Reading a minibinder interface on a bacterial histidine phosphatase family protein

The surface this minibinder covers on its target, a bacterial histidine phosphatase family protein, is a patchwork of loops and helices. It offers a leucine, a tyrosine and a proline, several acidic side chains, and a cluster of histidines and arginines.

Target sequence: MGQAMRRLILMRHGDAEASGPQGQGDRGRPLSRAGHGSALRLGQELRARGLSPDLILSSDATRAVETLEDVVRGGGFTGVPVKTLSILYLADPETVLDRCHEVADTVQTLLFIGHNPGWSDAASLLSGNPVGLDTAEAAILEKVGESWTGAISDPGLWRLKGIVP

Starting binder, 63 residues: DKEGKKAVDELYRVMYKAWLKEKKEEARRAGKPLKARSELNVEFFDIFEALMKKHGKDHLIDV

Predicted structure:
Amino acid sequence: MGQAMRRLILMRHGDAEASGPQGQGDRGRPLSRAGHGSALRLGQELRARGLSPDLILSSDATRAVETLEDVVRGGGFTGVPVKTLSILYLADPETVLDRCHEVADTVQTLLFIGHNPGWSDAASLLSGNPVGLDTAEAAILEKVGESWTGAISDPGLWRLKGIVP
Amino acid sequence: DKEGKKAVDELYRVMYKAWLKEKKEEARRAGKPLKARSELNVEFFDIFEALMKKHGKDHLIDV
């Protein structure tokens, strides 16, 4: 009776300002006004589609954290565990997949917020389909698996359900 | 500009892959563990950004 479906939502941060506070470099670039709006709306859309996450992992870049905050507000995800991780800043797809191996098997739906090209490439590898994410877009990926380790070990076999919004 | 950003993304991918392969080989030859990926990613971004600035293309970086 196991039909443990794993859902991975790979989201690129919202549109960001070209520069941030002096001395903070690329990591410190905040969301633009438009980026805040689109991140909020993506959270609303995830909720409306029944894609509410059980866990949120994010890059610790300012633009990713602000995206995370807006998504949480838009979707009403205030009780969902959140982790921001420095290893996810500009992470390549191998790092993204490695982190999924470590996700607790009680998690059914993971929202994973980060950067191009790594996030687009991770979605492409997992689904076997070319995926290109614009800012504040998310790829919805699903696979049946009893564990995250098992599910993520089969790249190319995740079903790409679509790109949100 | 959208085409330019896509071209810069592709260059980023190609250069990162080659650079990471070189770093893995350097660590192997030195008998040392590879640096943390987060450290490598910052180092690579600094190199890539400097290259794009030299060619007047840093505005097309889209990370």

The binder's first helix lies against target Pro117, Asp121 and Asp92. Its second covers target Tyr89 and Leu90, and its C-terminal tail reaches target Arg12, His13 and Arg63. All structures and shifts in binding described here are computed, and none has been checked by experiment. Each trial is built on the best design so far and compared with it, and swaps carry forward only where stated.

1. K2H with Y16N is predicted to bind worse. Both sit in the first helix, where binder Lys2 only grazes target Asp134 and Tyr16 rests against target Asp92. His2 makes no lasting contact and the shorter Asn16 hardly reaches the aspartate. Binder Asn41 also loses its hydrogen bond to the target's Leu90 backbone. Reduced contact at position 16 is the likelier cause, though the swaps are not separated.

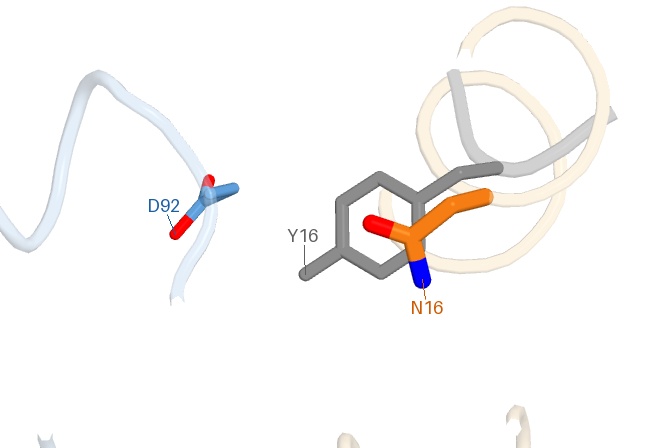
Y16N beside target Asp92, with the old side chain gray, the new one orange and target residues blue. In every panel, a dashed line is a polar contact in that particular model; a bond that most other predictions lack is treated as absent in the text.

2. R13Y sends computed binding sharply down. Binder Arg13, in the first helix, lies against target Pro117 and Asp121 and forms a salt bridge with the latter. Tyrosine still touches both but has no charge to pair. Binder Asp62 also loses its salt bridge to target Arg12, and new bridges elsewhere do not compensate. A bulky neutral ring appears to be a poor partner for Asp121.

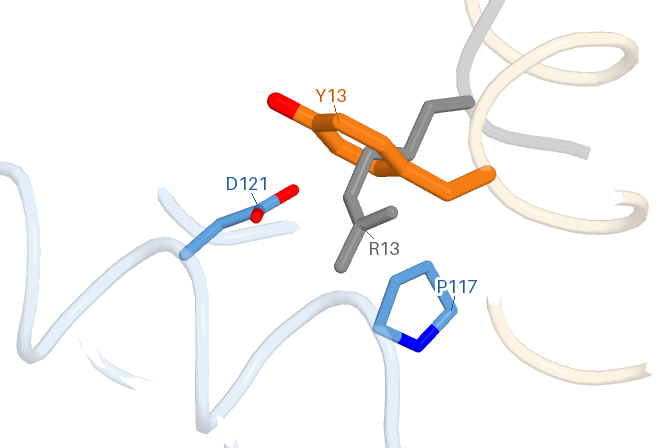
R13Y with target Pro117 and Asp121.

3. With R37H and V63G, the modelled interaction is about unchanged. In the second helix, binder Arg37 bridges to target Asp92 and Glu94, while histidine touches both and hydrogen-bonds to Asp92. At the tail, glycine gives up valine's contact with target Leu90, but its backbone bonds to target Arg12, His13 and Asn116. New salt bridges from the first helix may help offset the losses.

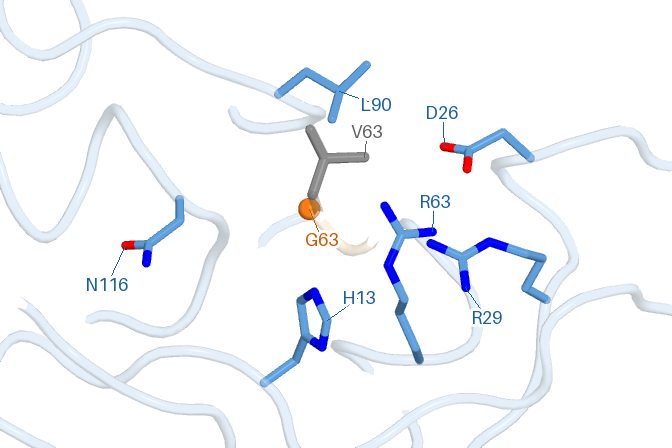
V63G among target His13, Arg63, Leu90 and Asn116.

4. Y12F plus R13E underperforms badly in silico. Binder Tyr12 and Arg13 normally share target Pro117, but this variant cannot be placed reliably, so its contacts are unknown. Glutamate would bring a negative charge toward target Asp121, which makes repulsion a reasonable suspect.

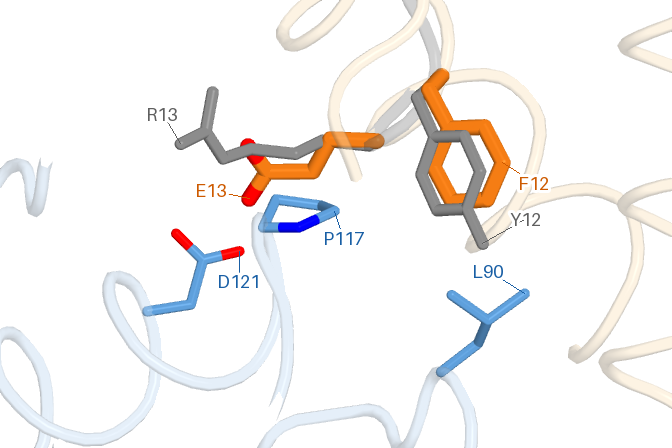
R13E and Y12F laid onto the earlier design's pose, near target Leu90, Pro117 and Asp121.

5. For R13Y with Y16F, the predicted effect is negative. Binder Phe16 leans on target Asp92 as tyrosine did, while Tyr13 keeps target Pro117 but loses Asp121. That points to position 13 again, although the contacts do not explain why the drop is smaller than with R13Y alone.

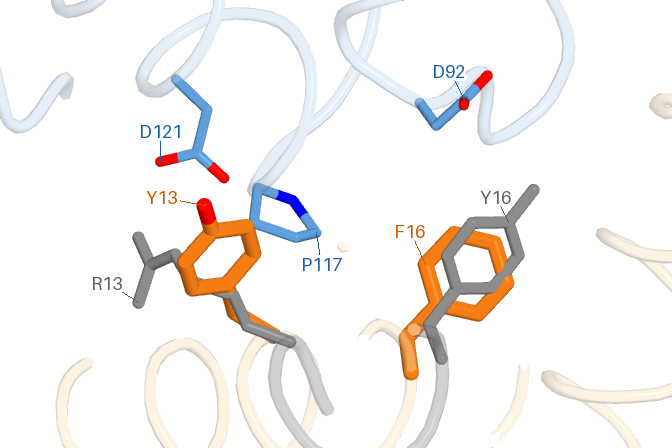
R13Y and Y16F with target Asp92, Pro117 and Asp121.

6. R37E and V63I make the modelled interaction much weaker. Binder Glu37 gains a hydrogen bond to target Thr95, but forfeits arginine's salt bridges and sits close to the like-charged target Asp92. Binder Ile63 still touches target Leu90 and adds Asn116, while losing the backbone bond to target His13. The charge reversal is a plausible cause, but the tail may contribute.

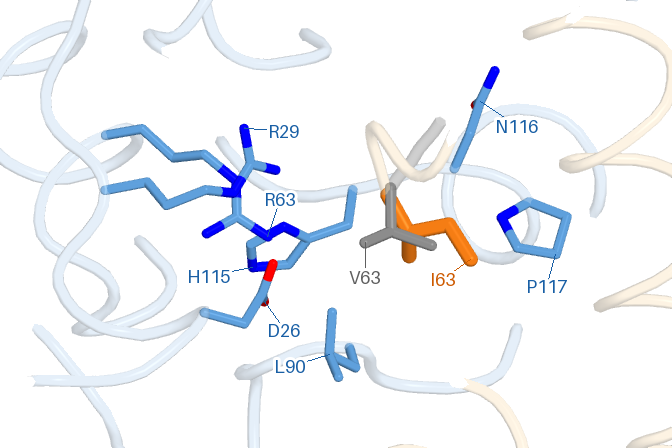
V63I near target Arg63, Leu90, His115 and Asn116.

7. N41P leaves computed binding about level. In the second helix, binder Asn41 touches target Leu90 and hydrogen-bonds to its backbone. Proline keeps the contact but cannot donate the bond. Either that bond matters little, or gains elsewhere cover for it, including a salt bridge from binder Arg37 to target Asp98.

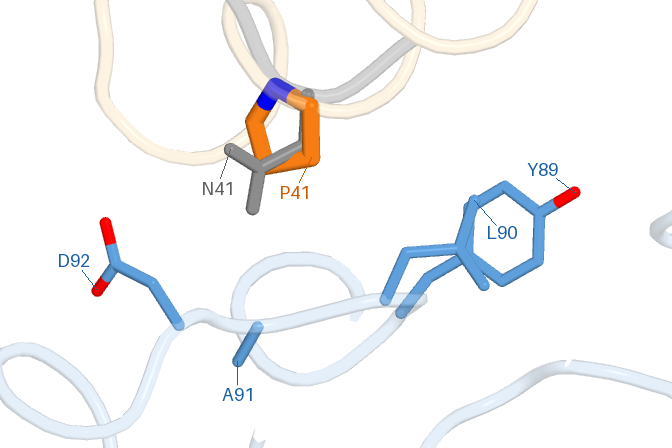
N41P beside target Tyr89, Leu90, Ala91 and Asp92.

8. N41A together with F45D is predicted to bind far worse, and no dependable bound arrangement emerges. Binder Phe45, in the second helix, normally lies across target Asp26 and Leu90. Aspartate would remove that broad nonpolar face and set one acid near another. Since position 41 tolerates proline, suspicion falls mainly on F45D.

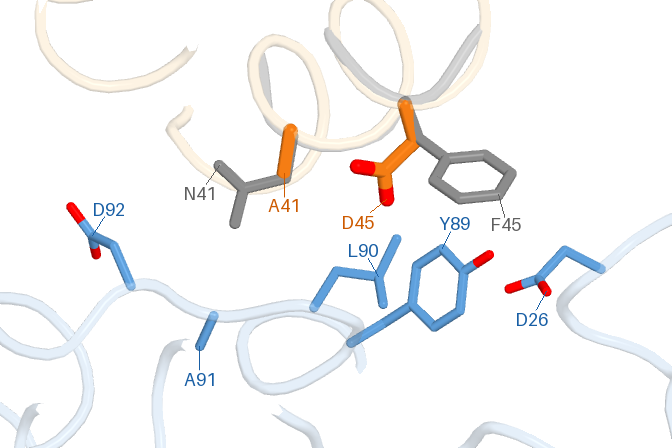
F45D and N41A laid onto the earlier design's pose, with target Asp26, Tyr89 and Leu90.

9. Y12I and R13H have a strongly negative predicted effect. The variant's placement is too uncertain to read contacts from. Chemically, the binder loses both the ring against target Pro117 and the long, reliably charged partner for target Asp121, and either loss could matter.

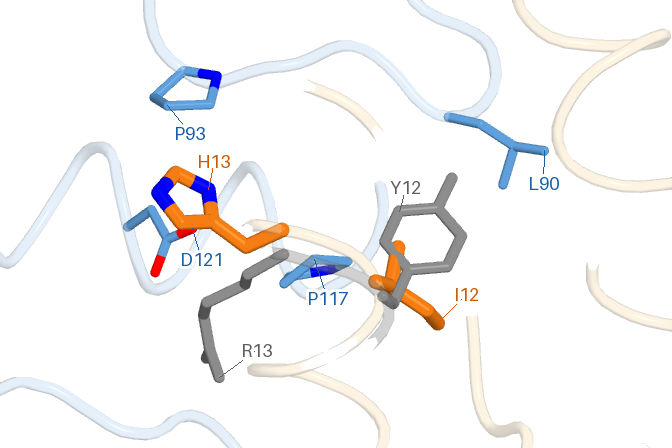
R13H and Y12I with target Leu90, Pro93, Pro117 and Asp121.

10. Y12Q lowers computed binding. Binder Gln12 still touches target Pro117, so the contacts alone do not explain the decline. Aromatic rings stack well on proline, and a flexible polar side chain probably makes a poorer version of the same contact.

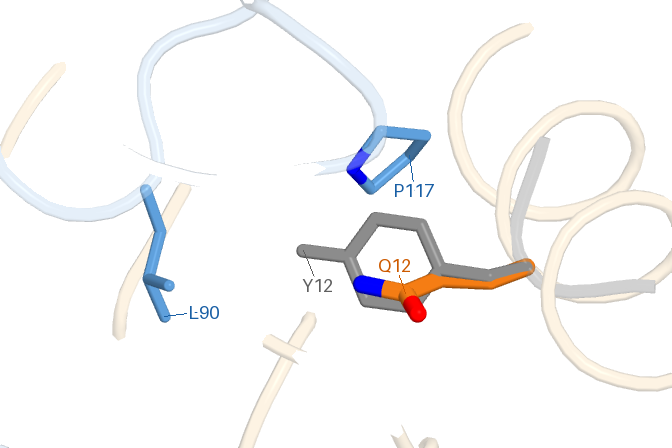
Y12Q next to target Leu90 and Pro117.

11. Y16F with S38A makes no clear difference in silico. Binder Phe16 stays against target Asp92, suggesting that tyrosine's hydroxyl adds little. In the second helix, Ser38 only skims target Ser86 and Ile87, whereas alanine settles against Ser86. The bond from binder Asn41 to the target's Leu90 backbone disappears, again without evident net cost.

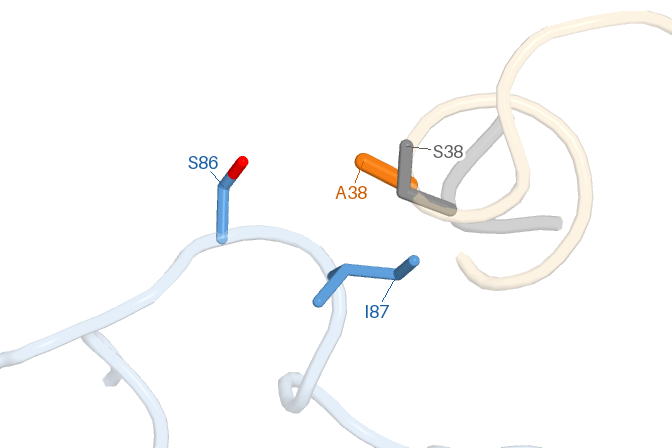
S38A beside target Ser86 and Ile87.

12. With N41D and V42I, computed binding falls steeply. Binder Asn41 and Val42 normally meet target Leu90 and Tyr89 respectively, but the variant yields no trustworthy complex. An acid near target Asp92 could be repelled, or the larger isoleucine could crowd Tyr89. This pair cannot distinguish the two explanations.

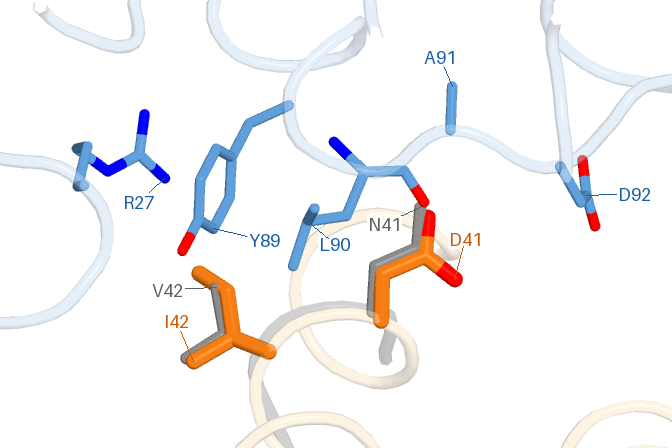
N41D and V42I with target Arg27, Tyr89, Leu90 and Asp92.

13. The predicted effect of K2Q is neutral. At the start of the binder's first helix, lysine and glutamine alike only brush target Asp134. A charge this peripheral seems to contribute little.

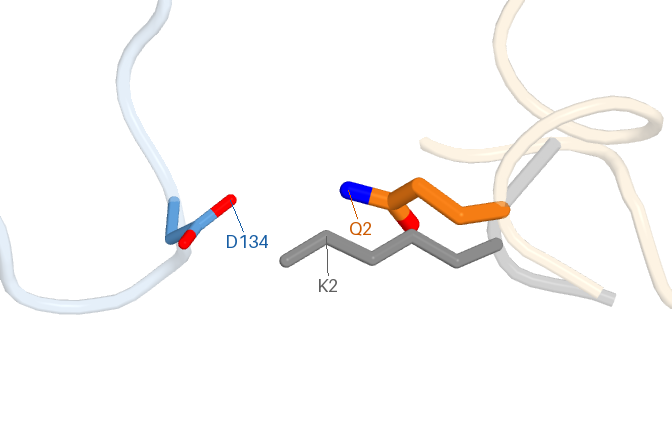
K2Q near target Asp134.

14. Y16K is predicted to bind better. Where binder Tyr16 simply rests against target Asp92, lysine keeps the contact, adds a salt bridge and hydrogen-bonds to the backbone of target Leu90. A long chain ending in a positive amine appears well matched to this loop, which offers both a carboxylate and a backbone carbonyl. Y16K carries forward.

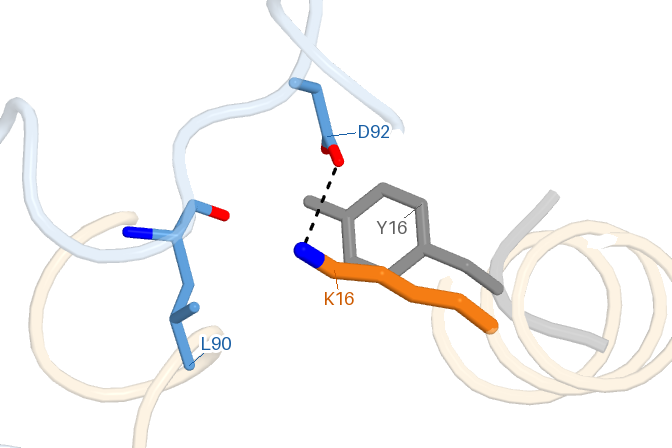
Y16K with target Leu90 and Asp92.

15. Adding D9E and V63F makes the modelled interaction stronger. Binder Asp9, in the first helix, has no stable partner, while the longer glutamate hydrogen-bonds to target Asn116 and touches Pro117. Binder Phe63 retains valine's contact with target Leu90 and its backbone bonds to target His13 and Arg63, though one to His115 is lost. Glutamate's extra reach is the more visible gain, but neither swap is tested alone. Both are kept.

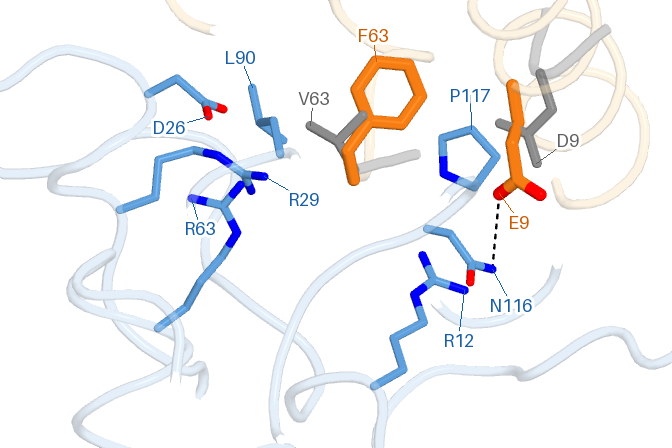
V63F and D9E among target Arg63, Leu90, Asn116 and Pro117.

16. A30S with F63L outperforms the best design so far in silico. Binder position 30, in the first helix, makes no sustained target contact in either form. Binder Leu63 keeps target Leu90 and His13 and loses the bond to target Arg63, but now nestles against target Asn116 with a hydrogen bond between their backbones. A better-seated tail is the likely explanation, though an indirect effect of Ser30 is possible. Both swaps carry forward.

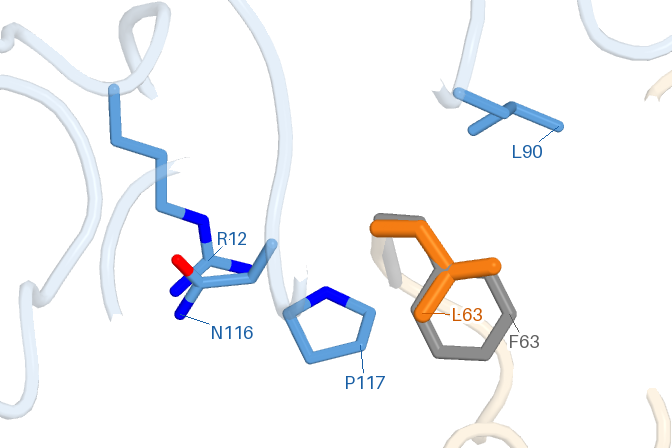
F63L with target Arg12, Leu90, Asn116 and Pro117.

17. Y12F and S38Q are predicted to leave binding much as it was. Binder Phe12 sits on target Pro117 as tyrosine does, and Gln38, like serine, scarcely meets target Ser86 and Ile87. Set beside Y12Q, this suggests that the ring at position 12 matters more than its hydroxyl.

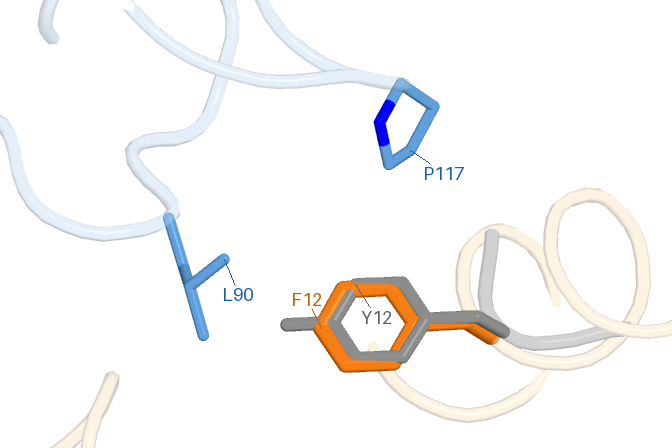
Y12F beside target Leu90 and Pro117.

18. After R13N, computed binding holds roughly steady. Binder Asn13 stays on target Pro117 and replaces the salt bridge to target Asp121 with a hydrogen bond. Meanwhile, binder Lys17 bridges to Asp121 and binder Glu9 to target Arg12. Arginine is thus replaceable in this background, perhaps because Asp121 still has a positive partner.

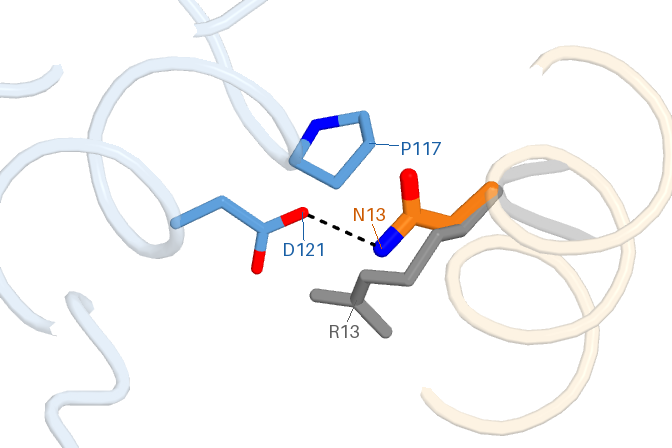
R13N with target Pro117 and Asp121.

19. V42M with F45N greatly weakens the modelled interaction. Binder Met42 loses valine's hold on target Tyr89, and Asn45 touches target Leu90 but no longer Asp26. Binder Lys16 also loses its salt bridge, while Asn41 shifts from the target's Tyr89 backbone to Asp92. Disturbed nonpolar packing seems to unsettle the neighbouring polar contacts, though neither swap can be blamed alone.

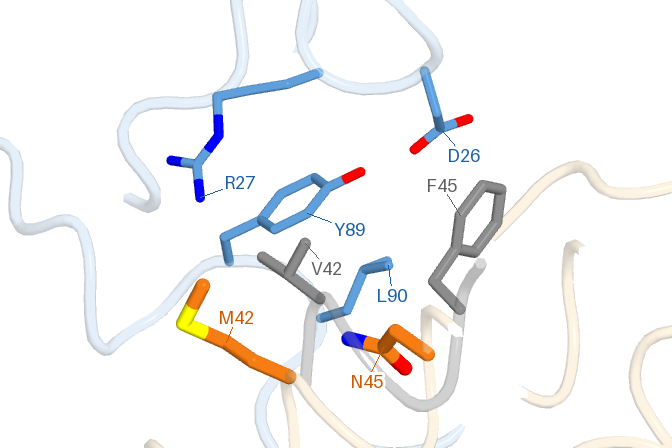
F45N and V42M with target Asp26, Arg27, Tyr89 and Leu90.

The best design overall comes from trial 16 and carries D9E, Y16K, A30S and V63L relative to the start. It is predicted to bind far better than the starting binder, with a confidently modelled interface.

Final sequence: DKEGKKAVEELYRVMKKAWLKEKKEEARRSGKPLKARSELNVEFFDIFEALMKKHGKDHLIDL

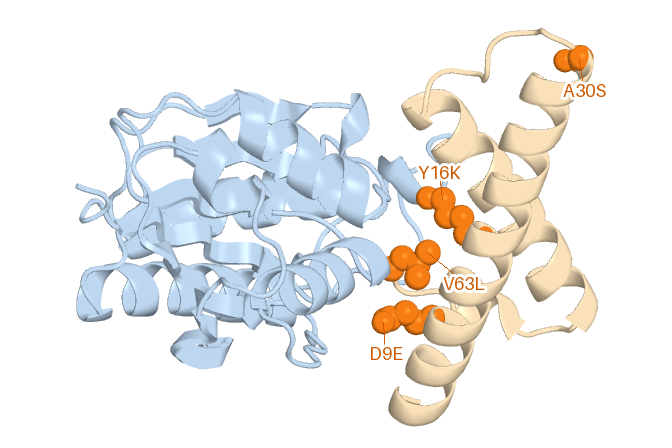
The final complex, with the target pale blue, the binder pale orange and side chains that differ from the start as orange spheres.

Against this target, the predictions favor a nonpolar centre flanked by partners for its acidic residues. The centre uses an aromatic ring at binder position 12 against target Pro117, binder Val42 against target Tyr89, and binder Phe45 across target Asp26 and Leu90. The evidence for positions 42 and 45 comes only from paired swaps, but every pair that alters either is predicted to bind far worse.

On the flanks, target Asp92 is best served by lysine at binder position 16, supported by arginine or possibly histidine at 37. Target Asp121 suits arginine at binder position 13, or asparagine with a lysine nearby. Around target Asn116, the favored design has glutamate at binder position 9 and a terminal leucine that engages through both side chain and backbone. Binder positions 2 and 38 look permissive, and 41 accepts proline.

The predictions argue against tyrosine at binder position 13 and against giving up the ring at 12. They also disfavor every variant with an acid at binder position 13, 37, 41 or 45, all of which lie near target aspartates, although each of those acids was tried alongside another swap.